The target is an S8 family serine peptidase from Vibrio.

Target sequence: MSSAVVQAAVPESLAIPQAYLDSHPHPVHTVPPPAYAVDRILVKFRPGAAASDVGELMRESRAKALKVISGIDVHVLQVPVGTVEAQLARFNQNPNVLYAEPDI

Starting antibody Fv, numbered sequentially along each chain: VH: QVQLVQSGAEVKETGESLNISCKVSGNTSTDYFISWVRQMPGNGLEWMGRIYLGDGDTNYRPSFQGHVTISADKSTSTAYLQWRSLKASDTAMYYCARAPPYNFLFPESPKDKTIWGQGTMVTVSS VL: EIVMTQSPLTLPVTPGAPASISCRSSQSLVVFDGISVLDWYLQKPGQSPQLLIYLASNRASGVPDRFSGSGSGTDFTLKISRVEAEDVGVYYCMQSFKGHDFGQGTRLEIK

Predicted complex (target, then binder):
Amino acid sequence: MSSAVVQAAVPESLAIPQAYLDSHPHPVHTVPPPAYAVDRILVKFRPGAAASDVGELMRESRAKALKVISGIDVHVLQVPVGTVEAQLARFNQNPNVLYAEPDI
Amino acid sequence: QVQLVQSGAEVKETGESLNISCKVSGNTSTDYFISWVRQMPGNGLEWMGRIYLGDGDTNYRPSFQGHVTISADKSTSTAYLQWRSLKASDTAMYYCARAPPYNFLFPESPKDKTIWGQGTMVTVSS
Amino acid sequence: EIVMTQSPLTLPVTPGAPASISCRSSQSLVVFDGISVLDWYLQKPGQSPQLLIYLASNRASGVPDRFSGSGSGTDFTLKISRVEAEDVGVYYCMQSFKGHDFGQGTRLEIK
Repeated sequence: MSSAVVQAAVPESLAIPQAYLDSHPHPVHTVPPPAYAVDRILVKFRPGAAASDVGELMRESRAKALKVISGIDVHVLQVPVGTVEAQLARFNQNPNVLYAEPDI
Repeated sequence: QVQLVQSGAEVKETGESLNISCKVSGNTSTDYFISWVRQMPGNGLEWMGRIYLGDGDTNYRPSFQGHVTISADKSTSTAYLQWRSLKASDTAMYYCARAPPYNFLFPESPKDKTIWGQGTMVTVSS
Repeated sequence: EIVMTQSPLTLPVTPGAPASISCRSSQSLVVFDGISVLDWYLQKPGQSPQLLIYLASNRASGVPDRFSGSGSGTDFTLKISRVEAEDVGVYYCMQSFKGHDFGQGTRLEIK
């Protein structure tokens, strides 16, 4: 059997047909940068949250603590790039979390 | 400086009620827990329960649930440990301790400010 | 409820000698990244307990540097490099990972 090399295919489509581009003024394709950091969230835990429950949430989310904002006890957590919205949903559903927000 | 001042020693009979107190003096922020710890004569320390001064949320060791009541008066920064009906086995030293919420993510945080009261001896005779 | 087991329960020490106290938990106290929610307290004779070590290895304010804590997970050690007369008392470990449980205590005595 001959060796077969599976090449990673470049996606064929930019998903914008040439006819569309020709019929619209050269759109400035400026996707604004996200208004928030792409790898961080801000989290305030309930004061009585058990360490075991916080640890489970951190492990499940693959989160890492970067710092605490003094005075308000808000944790800055690093999360995998591209997961901010999913992690905000996960943290805000957790009963040990008072709120989770993007880092603006 | 911050101190925890507990109410004085008590000598009681079985079946009587009791309310002992723990007053925080000095910096009286409510972003703290007050825990109650029992030490029976000749024995070690036993955590009983705690209250968050900010909102009054309480947690009990299951063996104490229903046997004691922990409460607080935020306006006076005072926590209470209450019995409706004392038993002889309630004879013990009772401590309160104040601690901030733990910051488990940054251990170098100033969370090392756990402070203990002087203790309240409770003696219950039959 | 996490069972906390200390050894020895009584520790006679010659002044100036080192001392070591063991604490074991029935389950891991690790939150993440090796941080374990284990504290050490000292109760000197006739006094209230005082915090010595928090989160396994961090000395509380005002605690002399002859005290050190180590360990992670389920096995923890408190060490005193040179015991002084003022170190006499009962040493307790306490977990705050899930609920709160003290060890049974280790009474340090000068022999």

The effects described here come from computed structures and predictions, not measurements, and real binding may differ.

## Mutant 1

With heavy-chain F33E+F104T+K111Y, predicted binding was much weaker, and the starting design remained the template. Phe33 had rested against target Pro47 and Gly48, Phe104 against target Ala51, and Lys111 had formed a salt bridge with target Asp73. The mutant could not be placed reliably. Removing aromatic surface and a charge pair together may have cost too much.

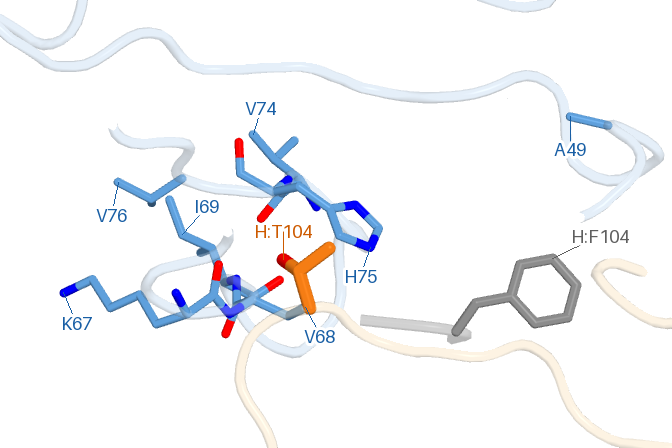
Heavy-chain F104T overlaid on the template pose near target Ala49, Val68 and His75, with the old side chain gray, the new one orange and target residues blue. Throughout, dashed lines are the polar contacts of just the one model drawn; only those that persist from model to model count as bonds in the text.

## Mutant 2

Heavy-chain P101Y with light-chain V31Y+V37T was predicted to bind far worse. Pro101 had lain against target Pro47, while Val31 met target Ala51 and Val37 just grazed it. No dependable binding position emerged. Replacing proline removes a backbone constraint, which may have loosened CDR-H3, the third heavy-chain binding loop.

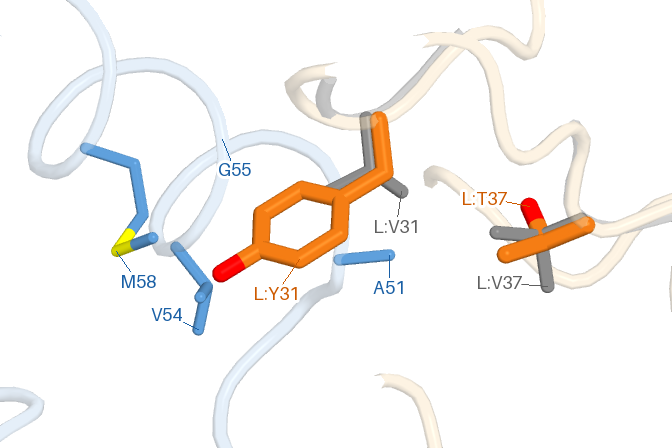
Light-chain V31Y+V37T overlaid on the template pose, with target Ala51, Val54, Gly55 and Met58.

## Mutant 3

Predicted affinity decreased sharply with heavy-chain P101L+F106E. Besides replacing the proline beside target Pro47, this changed the phenylalanine that covered the target strand from Ala65 to Val68. The modelled complex was uncertain, but glutamate seems ill suited here, since shielding a charge from water is costly.

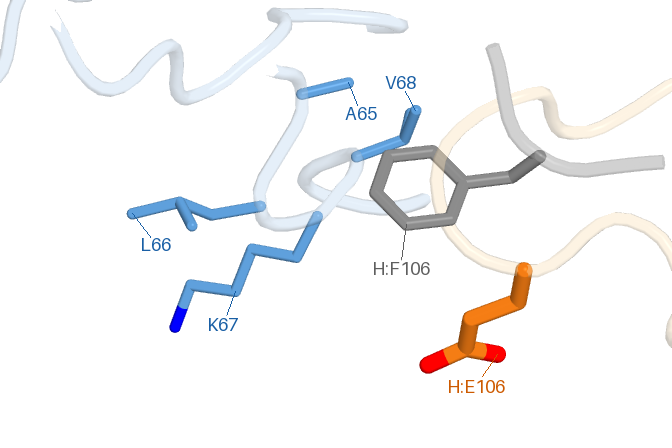
Heavy-chain F106E overlaid on the template pose, with target Ala65, Leu66, Lys67 and Val68.

## Mutant 4

Heavy-chain S109Y with light-chain S96L was predicted to bind better and became the template. Ser109 had made no consistent contact, whereas the longer tyrosine reached target Val68 and Ser70. Leu96, like the serine before it, only brushed target Ala51. Nearby, heavy-chain Phe104, Leu105 and Phe106 gained contact with target Ala50, Val54 and His75, respectively. The added ring is the more visible explanation, although neither mutation was tested alone.

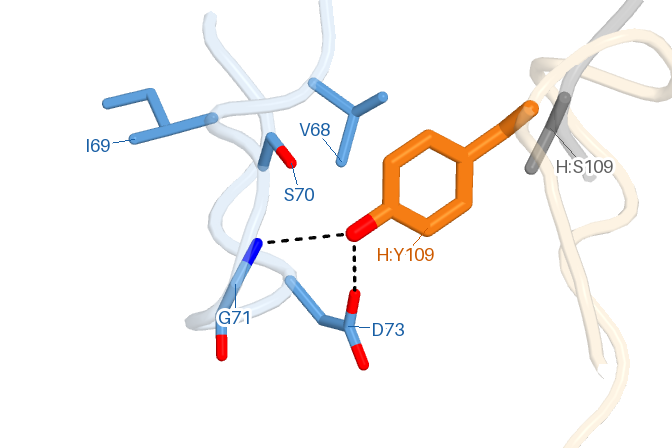
Heavy-chain S109Y with target Val68, Ser70, Gly71 and Asp73.

## Mutant 5

Heavy-chain R50L+L105W with light-chain V31I was predicted to diminish binding greatly. Arg50 in CDR-H2 had hydrogen-bonded to the target Gly48 backbone, which a leucine side chain cannot do. Leu105 had fitted against target Val54, Ala65 and His75, where tryptophan may be too bulky. Val31 had touched target Ala51 and made a backbone hydrogen bond to target Arg59. The new contacts could not be established.

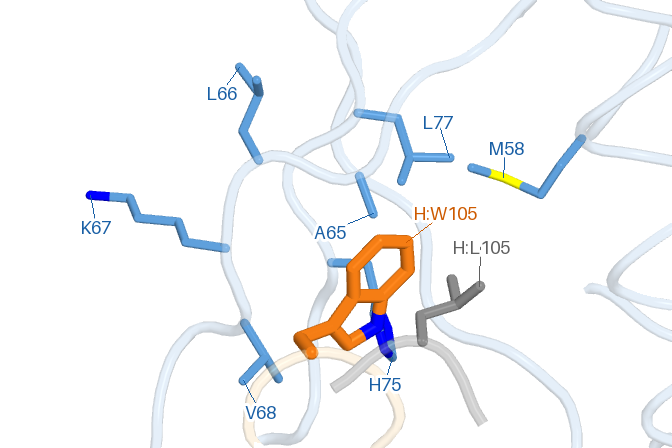
Heavy-chain L105W overlaid on the template pose, with target Met58, Ala65, Val68 and His75.

## Mutant 6

For heavy-chain P101T+F104I, predicted binding was far weaker. Thr101 lost the proline's contact with target Pro47, and Ile104 met target Ala51 and Val54 instead of Ala50 and Ala51. Heavy-chain Asn103 and light-chain Phe32 gained contacts, but the salt bridge from heavy-chain Asp57 to target Arg46 disappeared, along with packing elsewhere. Changes within one loop apparently disturbed the wider fit.

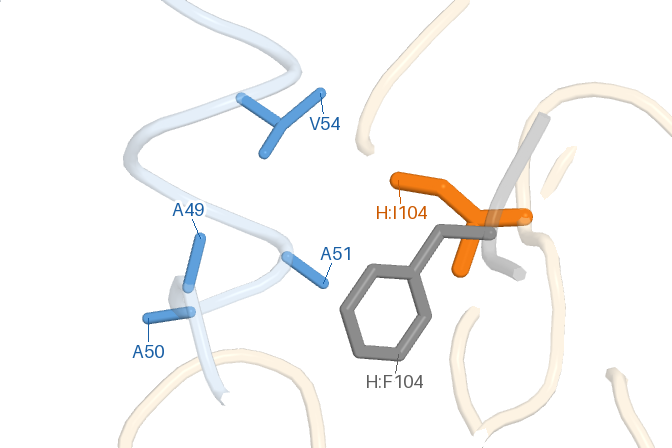
Heavy-chain F104I with target Ala49, Ala50, Ala51 and Val54.

## Mutant 7

Heavy-chain F33M+Y109W brought a large decrease in predicted affinity. Met33 kept target Pro47 but lost Gly48, and Trp109 kept target Ser70 but lost Val68. The antibody shifted, giving up the hydrogen bond from heavy-chain Arg50 and contacts from heavy-chain Pro101 and Phe104. Both replacements were largely hydrophobic, suggesting that shape mattered too.

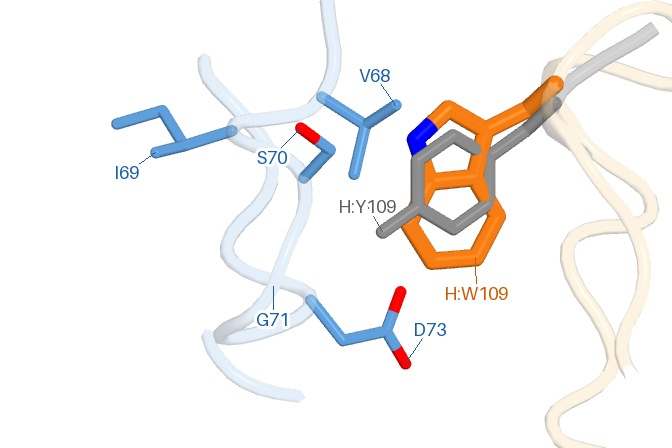
Heavy-chain Y109W with target Val68, Ser70, Gly71 and Asp73.

## Mutant 8

The heavy-chain L105R+F106T+Y109N mutant was predicted to bind much worse. The original side chains had together covered target Val54, Ala65 through Val68, Ser70 and His75. Their charged or smaller polar replacements probably could not cover this patch as well, and no trustworthy complex was obtained.

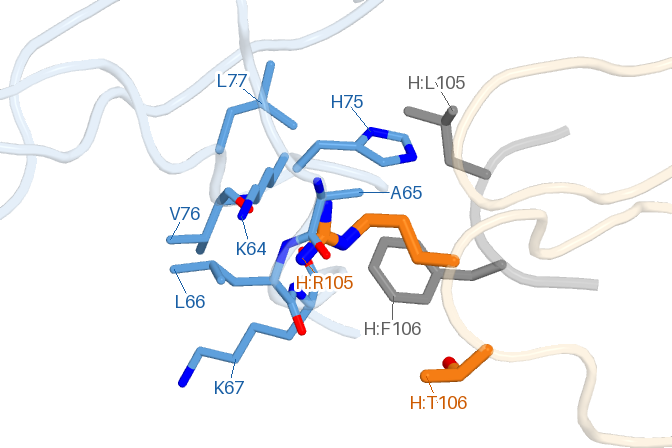
Heavy-chain L105R+F106T overlaid on the template pose, with target Ala65, Leu66, Lys67 and His75.

## Mutant 9

Predicted binding was again far weaker with heavy-chain D31S+L105K and light-chain V31M. Serine removed a negative charge near target Asp73, which should ease repulsion, while methionine lengthened the side chain facing target Ala51. Lysine, however, put a charge where leucine had met target Val54 and Ala65. That is a plausible cause, though the mutant's placement remained unresolved.

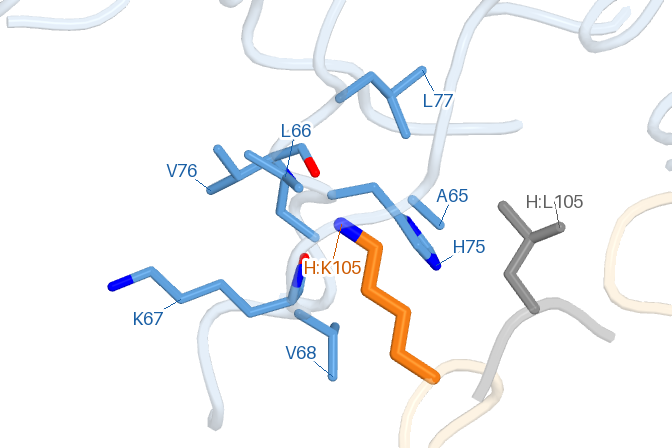
Heavy-chain L105K overlaid on the template pose, with target Ala65, Val68, His75 and Leu77.

## Mutant 10

Heavy-chain F104K with light-chain F97K was predicted to diminish binding severely. Phe104 had covered target Ala50 and Ala51. Phe97 had lain against target Ala51 and Ser52, hydrogen-bonding to both through its backbone. The mutant found no convincing position, perhaps because these small residues at the start of a helix offer lysine no countercharge.

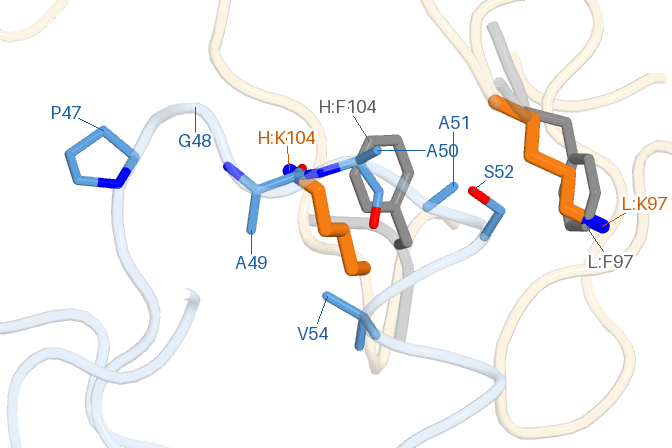
Heavy-chain F104K and light-chain F97K overlaid on the template pose, with target Ala50, Ala51 and Ser52.

## Mutant 11

With heavy-chain P101T+Y109E and light-chain F97Y, predicted affinity decreased steeply. Tyr97 preserved the ring that had faced target Ala51 and Ser52. The other mutations removed the proline beside target Pro47 and the ring over target Val68, adding negative charge near target Asp73. Those look more disruptive, but the structure was too uncertain to assign blame.

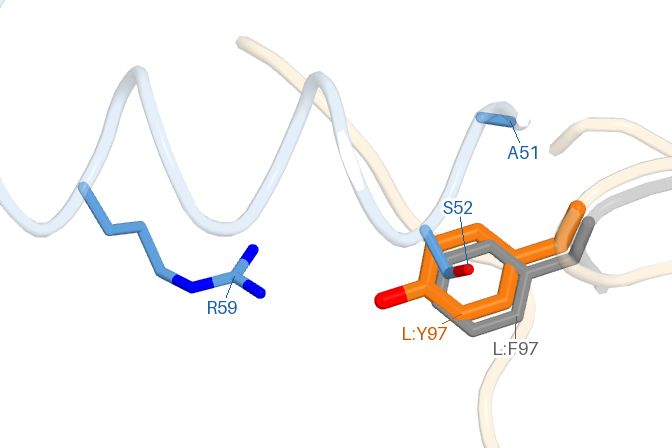
Light-chain F97Y overlaid on the template pose, with target Ala51, Ser52 and Arg59.

## Mutant 12

Heavy-chain D57N+L105S with light-chain F97N was predicted to bind far worse. Asn57 lacked the charge that had paired with target Arg46. Ser105 and Asn97 offered less nonpolar surface toward target Val54 and Ala51, respectively. No reliable arrangement was found, so these losses could not be weighed separately.

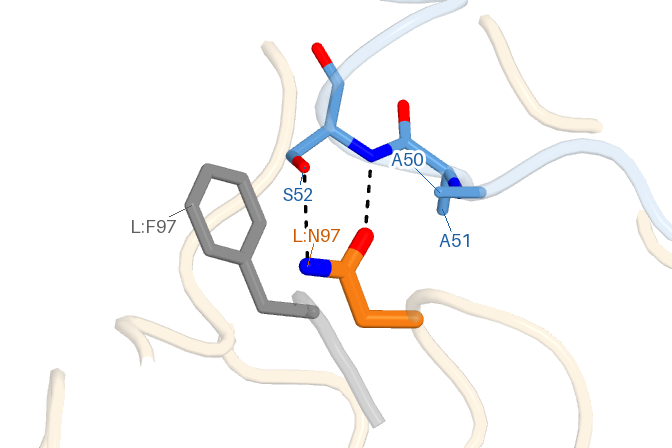
Light-chain F97N with target Ala50, Ala51 and Ser52.

## Mutant 13

Predicted binding became much weaker with heavy-chain F104D+F106M. Methionine kept a hydrophobic side chain for the target strand around Val68, whereas aspartate replaced the ring over target Ala50 and Ala51 with a charge. The aspartate seems the poorer match, although the new contacts were undetermined.

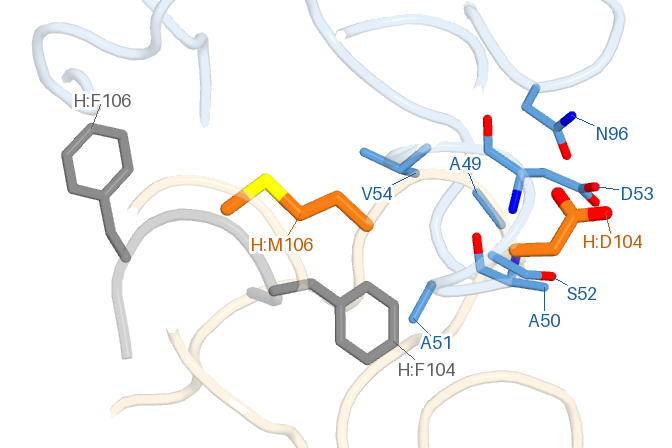
Heavy-chain F104D+F106M overlaid on the template pose, with target Ala50, Ala51, Asp53 and Val54.

## Mutant 14

Heavy-chain Y52D+F104S was predicted to diminish binding substantially. Tyr52 had leaned on target Pro47, and Phe104 on target Ala50 and Ala51. Aromatic faces pair well with proline rings and methyl groups, so these small polar replacements probably left gaps. The mutant had no well-defined placement.

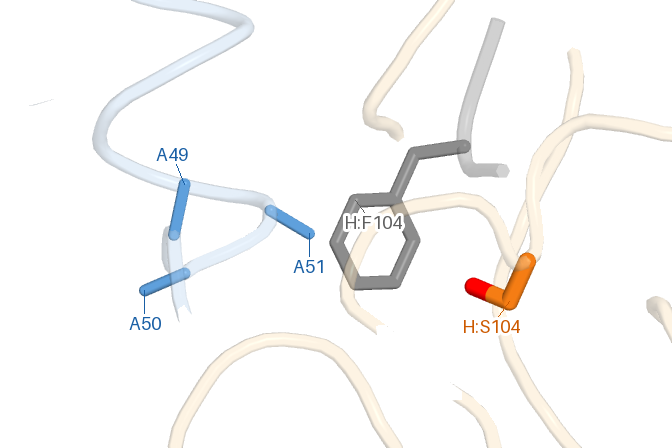
Heavy-chain F104S overlaid on the template pose, with target Ala49, Ala50 and Ala51.

## Mutant 15

Heavy-chain R50F with light-chain V31Y decreased predicted affinity by a wide margin. Tyr31 extended the valine's contact with target Ala51 to Val54 and Gly55, but lacked its backbone hydrogen bond to target Arg59. Phe50 scarcely reached target Gly48 and could not hydrogen-bond to it, and heavy-chain Phe104 lost target Ala50. The extra packing apparently did not compensate.

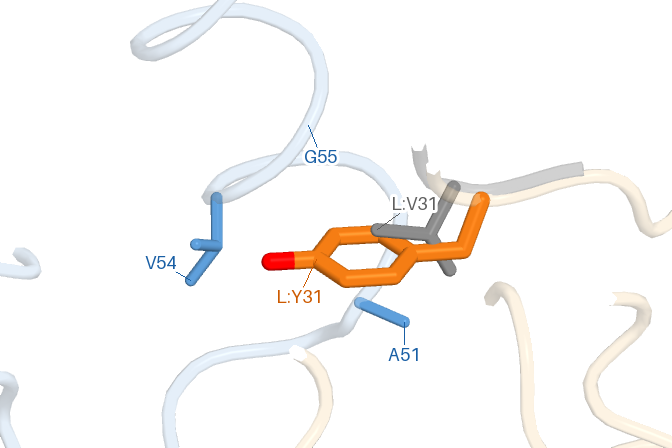
Light-chain V31Y with target Ala51, Val54 and Gly55.

## Mutant 16

With heavy-chain D57R+F106L and light-chain F97Y, predicted binding was much stronger, and all were carried forward. Arg57 gave up the salt bridge, yet lay against target Arg46 despite their like charges and hydrogen-bonded to the target Pro47 backbone. Leu106 retained target Ala65, Lys67 and Val68, releasing Leu66 and His75. Tyr97 kept its packing and backbone-to-backbone bonds at target Ala51 and Ser52 and added a hydrogen bond to target Arg59.

Elsewhere, heavy-chain Pro101 and Tyr102 gained hydrogen bonds to the backbones of target Gly48 and Phe45, respectively, while heavy-chain Phe104 and Leu105 lost some contacts. The new bonds may explain the gain, but no mutation can be credited alone. F97Y had also appeared in mutant 11, showing how a combination can obscure what each member does.

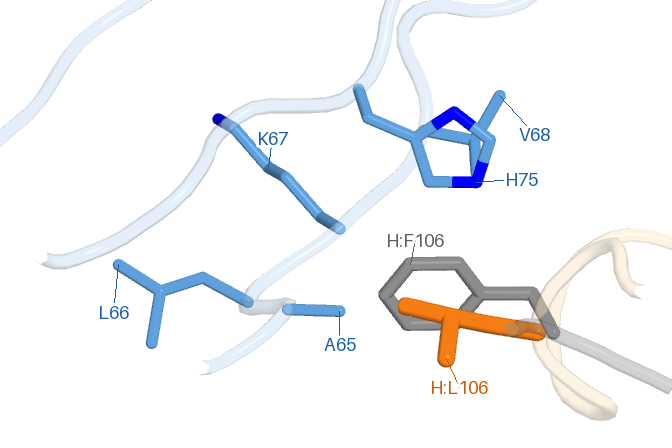
Heavy-chain F106L with target Ala65, Lys67, Val68 and His75.

## What the predictions favor

Mutant 16 was the best design, predicted to bind far better than the start, with a confidently modelled interface. It carried heavy-chain D57R+F106L+S109Y and light-chain S96L+F97Y.

Its sequence: VH: QVQLVQSGAEVKETGESLNISCKVSGNTSTDYFISWVRQMPGNGLEWMGRIYLGDGRTNYRPSFQGHVTISADKSTSTAYLQWRSLKASDTAMYYCARAPPYNFLLPEYPKDKTIWGQGTMVTVSS VL: EIVMTQSPLTLPVTPGAPASISCRSSQSLVVFDGISVLDWYLQKPGQSPQLLIYLASNRASGVPDRFSGSGSGTDFTLKISRVEAEDVGVYYCMQLYKGHDFGQGTRLEIK

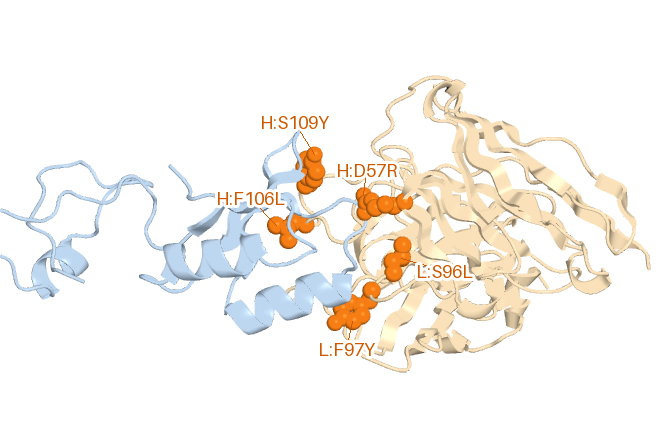
The whole final complex, with the target pale blue, the antibody pale orange and side chains that differ from the start as orange spheres.

Around the target loop from Arg46 to Gly48, the predictions favor rings at heavy-chain Phe33, Tyr52, Pro101 and Tyr102, with heavy-chain Arg50 and Arg57 hydrogen-bonding to the backbone. The original salt bridge to target Arg46 was dispensable in the best combination.

Along the target helix, they favor aromatics at heavy-chain Phe104 and light-chain Phe32 and Tyr97, beside a compact light-chain Val31. The target strand around Val68 suited leucines at heavy-chain 105 and 106. It also suited heavy-chain Tyr109, which in the best design hydrogen-bonded to target Asp73 and the Gly71 backbone.

The predictions argue against charged or small polar side chains at these packing positions, hydrophobic replacements for heavy-chain Arg50, and replacing heavy-chain Pro101. Added bulk was not reliably helpful either. Because every mutant combined several mutations, these preferences remain inferences.